# Mutations in a minibinder against a bacterial response regulatory domain

The target was a bacterial response regulatory domain-containing protein.

Target sequence: MAKVLFIDDRLDEVIRQWQSSGCASNHELLPLEPFDSIERTCQMVNTFEPDVILIGYGLGKPDITGADVIRSLHEGGYSGYIIANSGSGTEQFNRAGVEIDGTANRSPRDLQKVVNNLTERRREK

Starting binder sequence: NDLSKKPYRIMLRFIKQIADQRGLEEMFAKIEAELAEDIDDDDARFDIFLAALQELMRKARELRQ

Predicted starting complex, target first:
């Protein structure tokens, strides 16, 4: 069982994707709409201590992207996995110069595959 | 507008689900009673949400030991 934090401005779509993936039977979800600042989002991450963060690039805020959030999380020492949940895959995150561990591509099947694969790797440690 | 309140309630619903799975329902009931549906202040909503998560995670660690 992994703790999954799913950061997106469209929580209804997040929940649909999560439920359709079958991940709810094995993993915990906390969906998180970005608040007004990256600092608040980072406080939630530091408190929840997720094993996996799923994050979109566009977050419905004109000044904040998923790459900005990832950069701040890395600076703060987040050591878990990060999965890009964008229709363009990794491209926007790579151009922003942040590292990610996988993509879900807004696809329930890809979400199931990447989450289960990452949690199996975590068990080996 | 009124739609801005729905995401916050969705997030609390999932904290409650995590609490239920860990046997912490009574703790969350207190937090839910403190959170009024009509809170219009984003700072206050964040503070309550963060406090709920902090308490959940603190209690979860106590149960592992």
């Amino acid at each position: 069982m992994a703790k999954v934090l799913f950061i997106d401005d469209r929580l209804d779509e997040v929940i649909r994707q999560w439920q359709s993936s079958g991940c709810a039977s094995n993993h915990e979800l906390l969906p998180l709409e970005p608040f007004d600042s990256i600092e608040r989002t980072c406080q939630m991450v530091n408190t929840f201590e997720p094993d996996v963060i799923l994050i979109g690039y566009g977050l419905g805020k004109p000044d904040i992207t998923g790459a900005d959030v990832i950069r701040s999380l890395h600076e703060g020492g987040y050591s878990g996995y990060i999965i890009a949940n964008s229709g363009s895959g990794t491209e926007q995150f790579n151009r922003a110069g942040v590292e990610i561990d996988g993509t879900a591509n807004r696809s329930p099947r890809d979400l199931q595959k990447v989450v289960n694969n990452l949690t199996e790797r975590r068990r080996e440690k | 507008n009124d739609l801005s309140k729905k995401p916050y309630r969705i997030m609390l619903r999932f904290i409650k689900q995590i609490a239920d799975q860990r046997g912490l329902e009574e703790m969350f009931a207190k937090i839910e009673a403190e959170l009024a549906e009509d809170i219009d202040d984003d700072d206050a909503r964040f503070d309550i949400f963060l406090a709920a998560l902090q308490e959940l995670m603190r209690k979860a660690r106590e149960l592992r030991q």

All structures and binding effects described here were computed, not measured.

## Helix 1 and the aromatic contacts

The first candidate put aspartate in place of the binder's Pro7, a helix 1 residue that lay against target Glu33. Compared with the starting design, it showed a gain in predicted affinity and became the running best. Asp7 only grazed target Glu33 and Phe35, so the benefit may have come from the helix itself, since aspartate suits a helix's first turn.

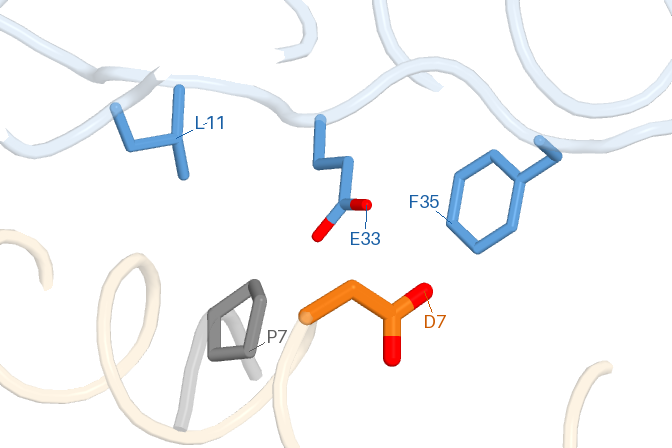
Aspartate in place of Pro7 near target Leu11, Glu33 and Phe35, with the old side chain gray, the new one orange and target residues blue. Only one of the repeated predictions is pictured each time, with dashes for its possible hydrogen bonds; only those that persist from model to model count as bonds in the text.

The next candidate carried tyrosine in place of Asp20, which had no stable target contact, and leucine in place of Phe49, which met target Met44 from helix 3. It was predicted to bind far worse. Neither new residue engaged the target, and binder Phe46 lost target Phe35. The two mutations' effects could not be separated.

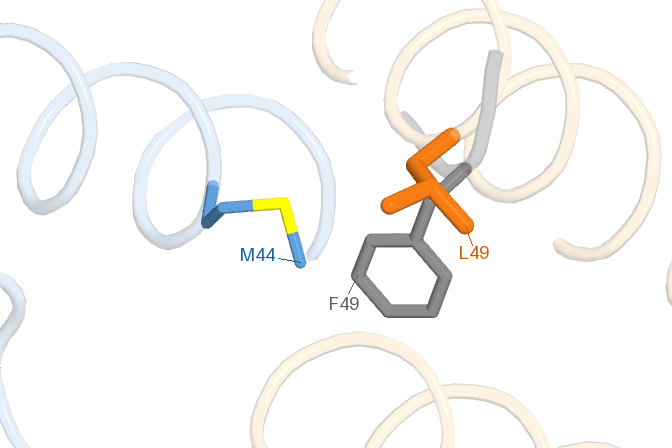
Leucine in place of Phe49, with target Met44.

Alanine in place of Phe14, leucine in place of Phe46 and tyrosine in place of Leu53 came together. On the target, the first position had covered Ile15, Leu29 and Pro31, the second Phe35 and Arg40, and the third Met44 and Thr47. The modelled complex seemed far more loosely bound, and no reliable binding arrangement emerged. Resizing three hydrophobic side chains at once probably spoiled the fit.

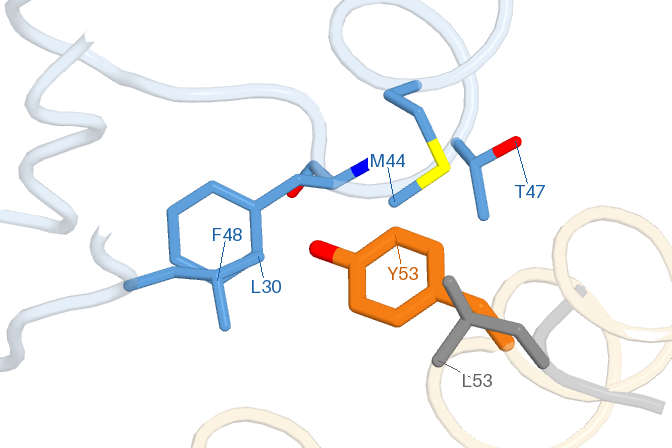
Tyrosine in place of Leu53, overlaid on the earlier pose, with target Leu30, Met44, Thr47 and Phe48.

Another candidate combined phenylalanine in place of Tyr8, which grazed target Phe35; tyrosine in place of Phe46, which met target Phe35 and Arg40; and phenylalanine in place of Met57, which met target Phe48. Of the two designs, the better predicted binder was by far the running best. Tyr46 hydrogen-bonded to the backbone of target Arg40 and Phe57 added target Leu30, but neither Phe8 nor Tyr46 held target Phe35. That loss or the bulkier residue 57 may have been responsible.

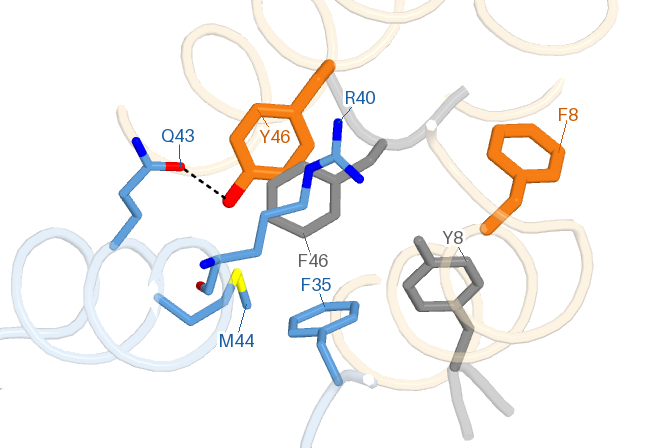
Tyrosine in place of Phe46 and phenylalanine in place of Tyr8, with target Phe35, Arg40, Gln43 and Met44.

## The polar rim and the face of helix 1

Histidine in place of Gln21 altered a helix 1 position that lightly touched target Glu28. Predicted binding was essentially unaffected, and the mutation was not kept. His21 came no more firmly into contact with that carboxylate, consistent with an exchange of two largely neutral polar groups.

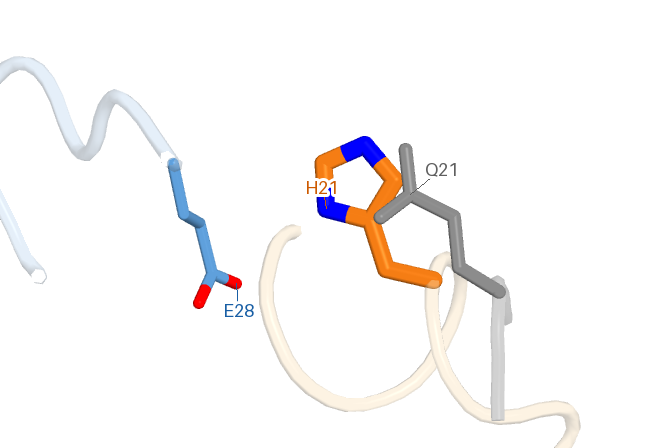
Histidine in place of Gln21 near target Glu28, with the old binder overlaid on the new pose.

Next came tyrosine in place of Asp7, leucine in place of Ile10 and leucine in place of Asp42. Asp7 had grazed target Glu33 and Phe35, Ile10 had rested on target Leu11, and Asp42 had brushed target Arg40. Compared with the running best, this candidate showed a loss of predicted affinity. The binder shifted, with Tyr7 meeting target Leu11 and hydrogen-bonding to the backbone of target Glu33, and Leu10 adding target Ile15. These added contacts did not explain the decline.

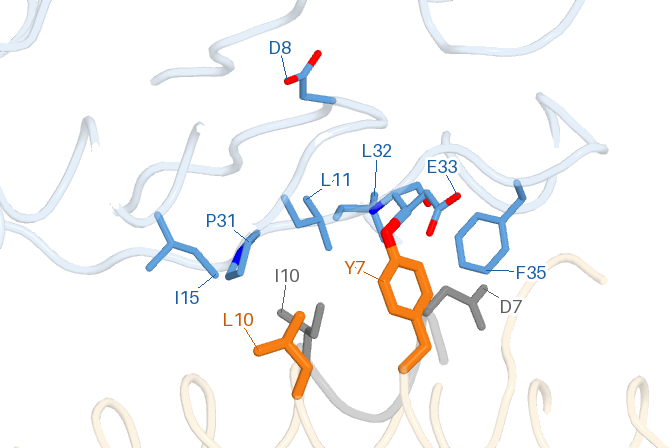
Tyrosine in place of Asp7 and leucine in place of Ile10, with target Asp8, Leu11, Ile15, Pro31, Leu32, Glu33 and Phe35.

Leucine in place of Asp42, the helix 3 residue that brushed target Arg40, was then tested alone. With it, the binder was expected to bind worse. Leu42 found no lasting partner, and binder Phe14 lost target Pro31. An acidic group near the target's arginine may have helped even without a salt bridge.

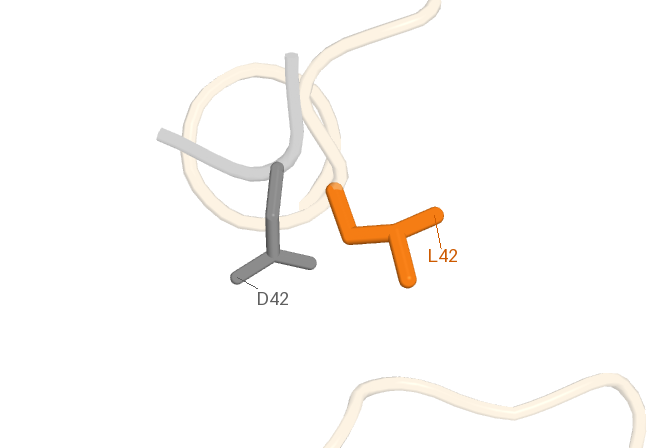
Leucine in place of Asp42, with the old binder overlaid on the new pose and no target residue near enough to draw.

Glutamate in place of Asp7 was joined by leucine in place of both Phe14 and Arg22. Asp7 had only light contacts, whereas Phe14 covered target Ile15, Leu29 and Pro31, and Arg22 formed a salt bridge with target Glu28. The modelled complex seemed more loosely bound. Glu7 hydrogen-bonded to the backbone of target Asp36 and Ser37, though close to the aspartate's like charge. Leu14 reached only target Leu30, and the Arg22 bridge was gone, losses that probably outweighed the new bonds.

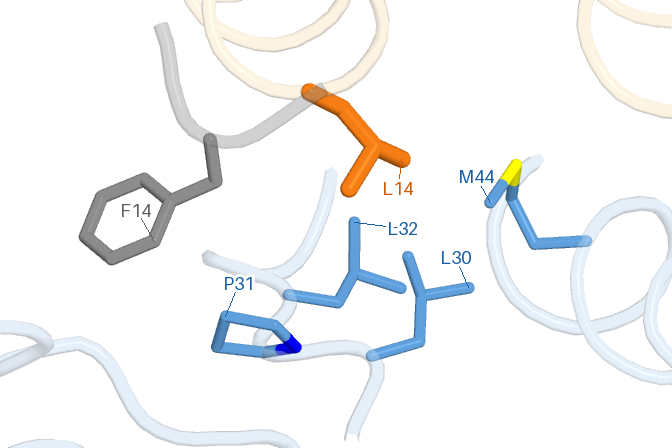
Leucine in place of Phe14 near target Leu30, Pro31, Leu32 and Met44, with the old binder overlaid on the new pose.

Leucine in place of Met11 changed a helix 1 residue that skimmed target Leu30, Pro31 and Leu32. Neither design was the clearly better predicted binder, so methionine stayed. The leucine sat more firmly on target Leu30 and Leu32, but either nonpolar side chain apparently served this patch.

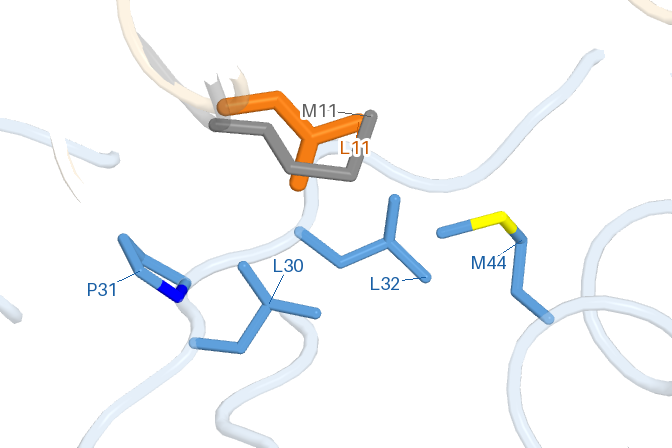
Leucine in place of Met11, with target Leu30, Pro31, Leu32 and Met44.

Phenylalanine in place of Arg64 altered the end of helix 3, which just reached target Met1. Computed binding was about the same, and arginine stayed. Phe64 made no persistent contact, suggesting a position too peripheral to matter much.

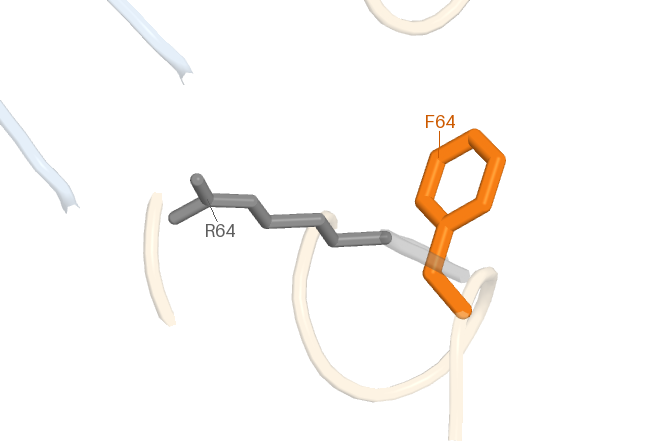
Phenylalanine in place of Arg64, with the old binder overlaid on the new pose and no target residue near enough to draw.

Arginine in place of Gln21, which lightly touched target Glu28, was paired with leucine in place of Ile48, which had no stable target contact. Compared with the running best, the candidate showed a gain in predicted affinity, and both mutations were carried forward. Arg21 formed a salt bridge with target Glu28, while Leu48 stayed off the target. Arginine offers reach and charge that glutamine and histidine largely lack, making it the likelier contributor, although it was not tested alone.

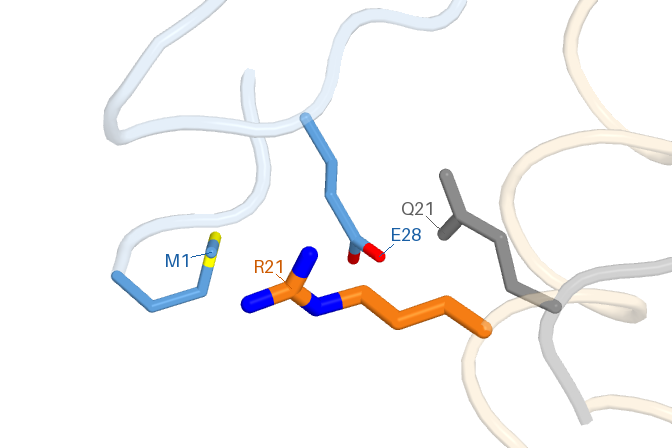
Arginine in place of Gln21, with target Met1 and Glu28.

## The hydrophobic center and the N-terminal loop

One candidate carried valine in place of Asp7, arginine in place of Asp43 and glutamine in place of Leu50. Asp7 now had no stable contact, Asp43 formed a salt bridge with target Arg40, and Leu50 lay against target Gln43, Met44 and Thr47. The binder was predicted to bind far worse and could not be placed reliably. Charge repulsion at target Arg40 and a polar amide in a nonpolar contact were both plausible causes.

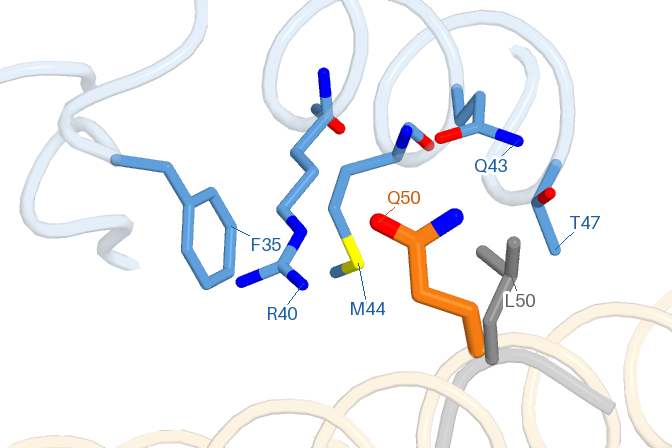
Glutamine in place of Leu50, overlaid on the earlier pose, with target Phe35, Arg40, Gln43, Met44 and Thr47.

Methionine in place of Phe14 came with lysine in place of Leu53. The ring had covered target Ile15, Leu29, Leu30 and Pro31, and the leucine target Met44 and Thr47. The modelled complex seemed far more loosely bound. In a shifted pose, Met14 met target Leu30, Leu32 and Met44, while Lys53 kept only target Met44. Losing the ring, putting a charge against a hydrophobic surface, or both probably accounted for the drop.

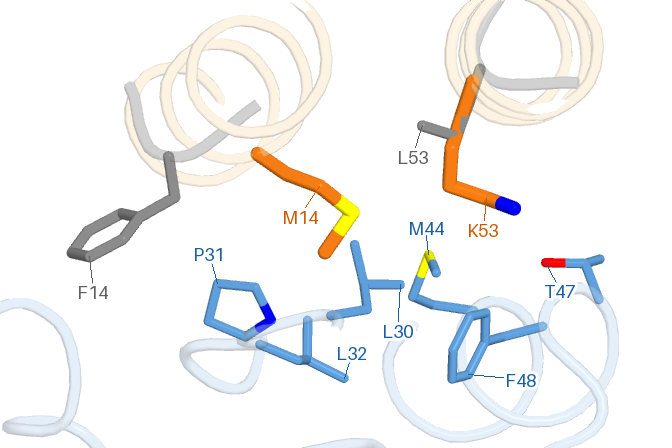
Methionine in place of Phe14 and lysine in place of Leu53 near target Leu30, Pro31, Leu32, Met44, Thr47 and Phe48, with the old binder overlaid on the new pose.

Leucine in place of Phe14, at that same patch, was then combined with serine in place of Phe46, which contacted target Phe35, Arg40, Gln43 and Met44. Of the two designs, the running best was the better predicted binder by a wide margin. The candidate had no dependable pose, plausibly because both helices had lost a broad aromatic contact.

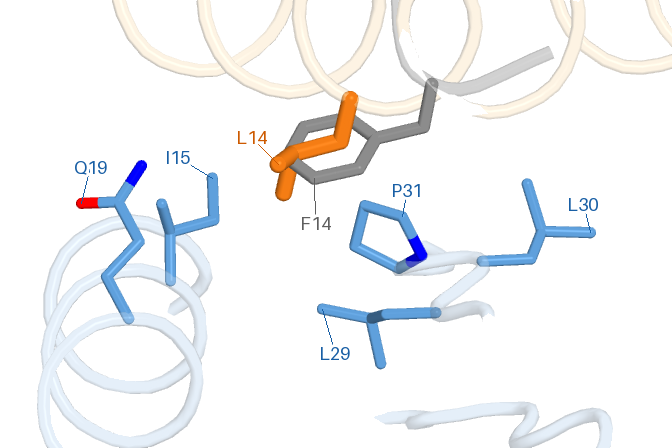
Leucine in place of Phe14, with target Ile15, Gln19, Leu29, Leu30 and Pro31.

Serine in place of Asn1 and phenylalanine in place of Leu3 changed loop residues without stable target contacts, while glycine in place of Phe49 removed a ring from target Met44. Under these mutations predicted binding was better, and the candidate became the running best. The binder shifted, Phe3 settled on target Phe35 and Arg40, and Asp7 met target Phe35 and hydrogen-bonded to the backbone of target Asp36. Ser1 and Gly49 stayed off the target, and binder Ile10 and Met11 left their former partners. The new ring may have anchored the loop while glycine made room for the shift, but no mutation was isolated.

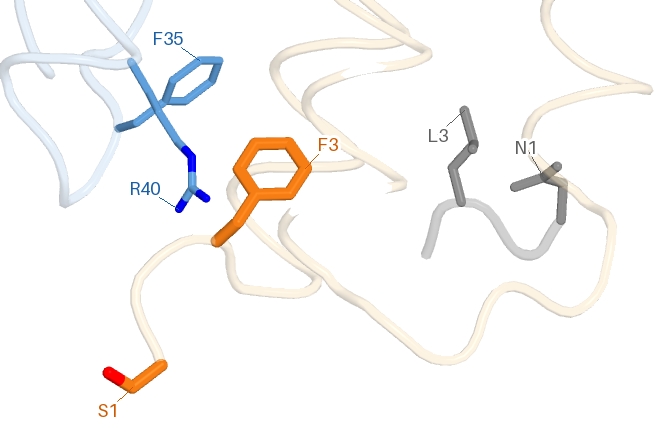
Phenylalanine in place of Leu3 and serine in place of Asn1 near target Phe35 and Arg40, with the old binder overlaid on the new pose.

## The flanks around target Glu28, Asp36 and Arg40

Methionine in place of Asp2, which grazed target Asp36 and Arg40, accompanied glutamate in place of Ile18, which rested on target Leu30 and Phe48. Compared with the running best, the candidate showed a loss of predicted affinity. Met2 only brushed target Arg40. Glu18 kept its nonpolar neighbors but brought a negative charge among them and near target Glu28, the likelier source of the penalty.

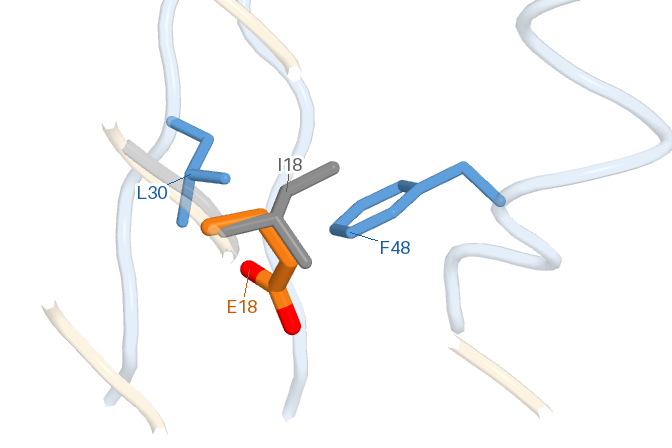
Glutamate in place of Ile18, with target Leu30 and Phe48.

Glutamate in place of Asp7 lengthened the residue touching target Phe35 and the backbone of target Asp36. The binder was expected to bind about equally well, and aspartate stayed. Glu7 reproduced both contacts and the nearby like charge, suggesting that the extra length mattered little.

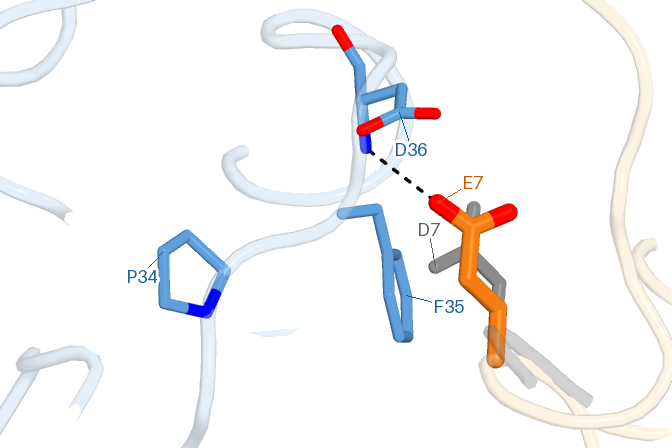
Glutamate in place of Asp7, with target Pro34, Phe35 and Asp36.

Tyrosine in place of Phe46 added a hydroxyl to the ring lying on target Arg40, Gln43 and Met44. The modelled complex seemed about as tightly bound, and phenylalanine stayed. Tyr46 hydrogen-bonded to target Gln43 and the backbone of target Arg40, which perhaps only repaid the cost of stripping water from the hydroxyl.

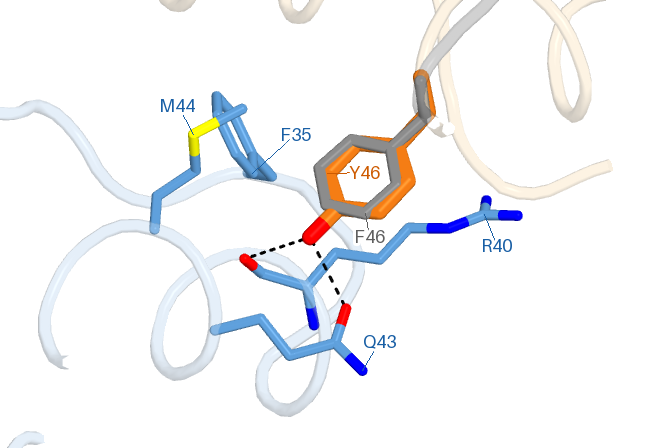
Tyrosine in place of Phe46, with target Phe35, Arg40, Gln43 and Met44.

## The whole interface

The overall best design carried Ser1, Phe3, Asp7, Arg21, Leu48 and Gly49. It had a confidently modelled interface and was predicted to bind far better than the starting design.

Final binder sequence: SDFSKKDYRIMLRFIKQIADRRGLEEMFAKIEAELAEDIDDDDARFDLGLAALQELMRKARELRQ

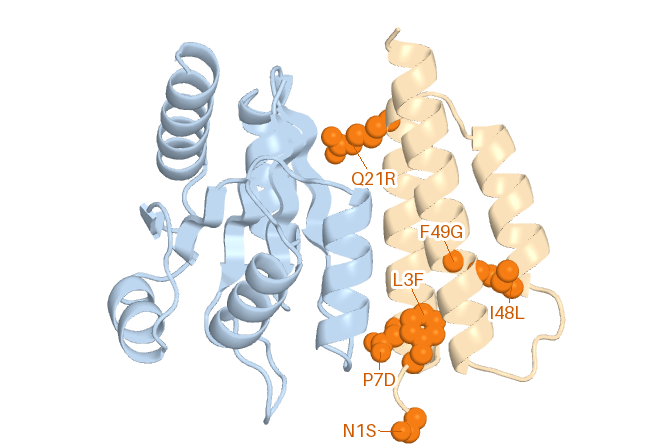
The final complex, with the target pale blue, the binder pale orange and side chains that differ from the start as orange spheres.

The predictions favored a hydrophobic center with aromatic rings at binder positions 14 and 46. Phe14 ended up against target Leu5, Leu30, Leu32, Met44 and Phe48, while phenylalanine or tyrosine served at position 46. Nonpolar binder residues Ile18, Leu50, Leu53 and Met57 completed the cover of target Leu30, Met44, Thr47 and Phe48. Binder Phe3 extended it to target Phe35 and Arg40, in a design that did without the ring at position 49.

At the rim, the predictions favored complementary charges: binder Arg21 and Arg22 near target Glu28, and binder Asp42 and Asp43 near target Arg40. In the final pose, Arg22 and Asp43 held those salt bridges, while Arg21 hydrogen-bonded to the backbone of target Leu29. Either acidic residue suited binder position 7.

Candidates fared worse in the predictions when they removed the ring at binder position 14 or 46, put polar or charged groups at 18, 50 or 53, or gave up the charges at 22, 42 or 43. Of these penalties, only that at position 42 was isolated. Extra contacts or hydrogen bonds did not by themselves ensure better predicted binding.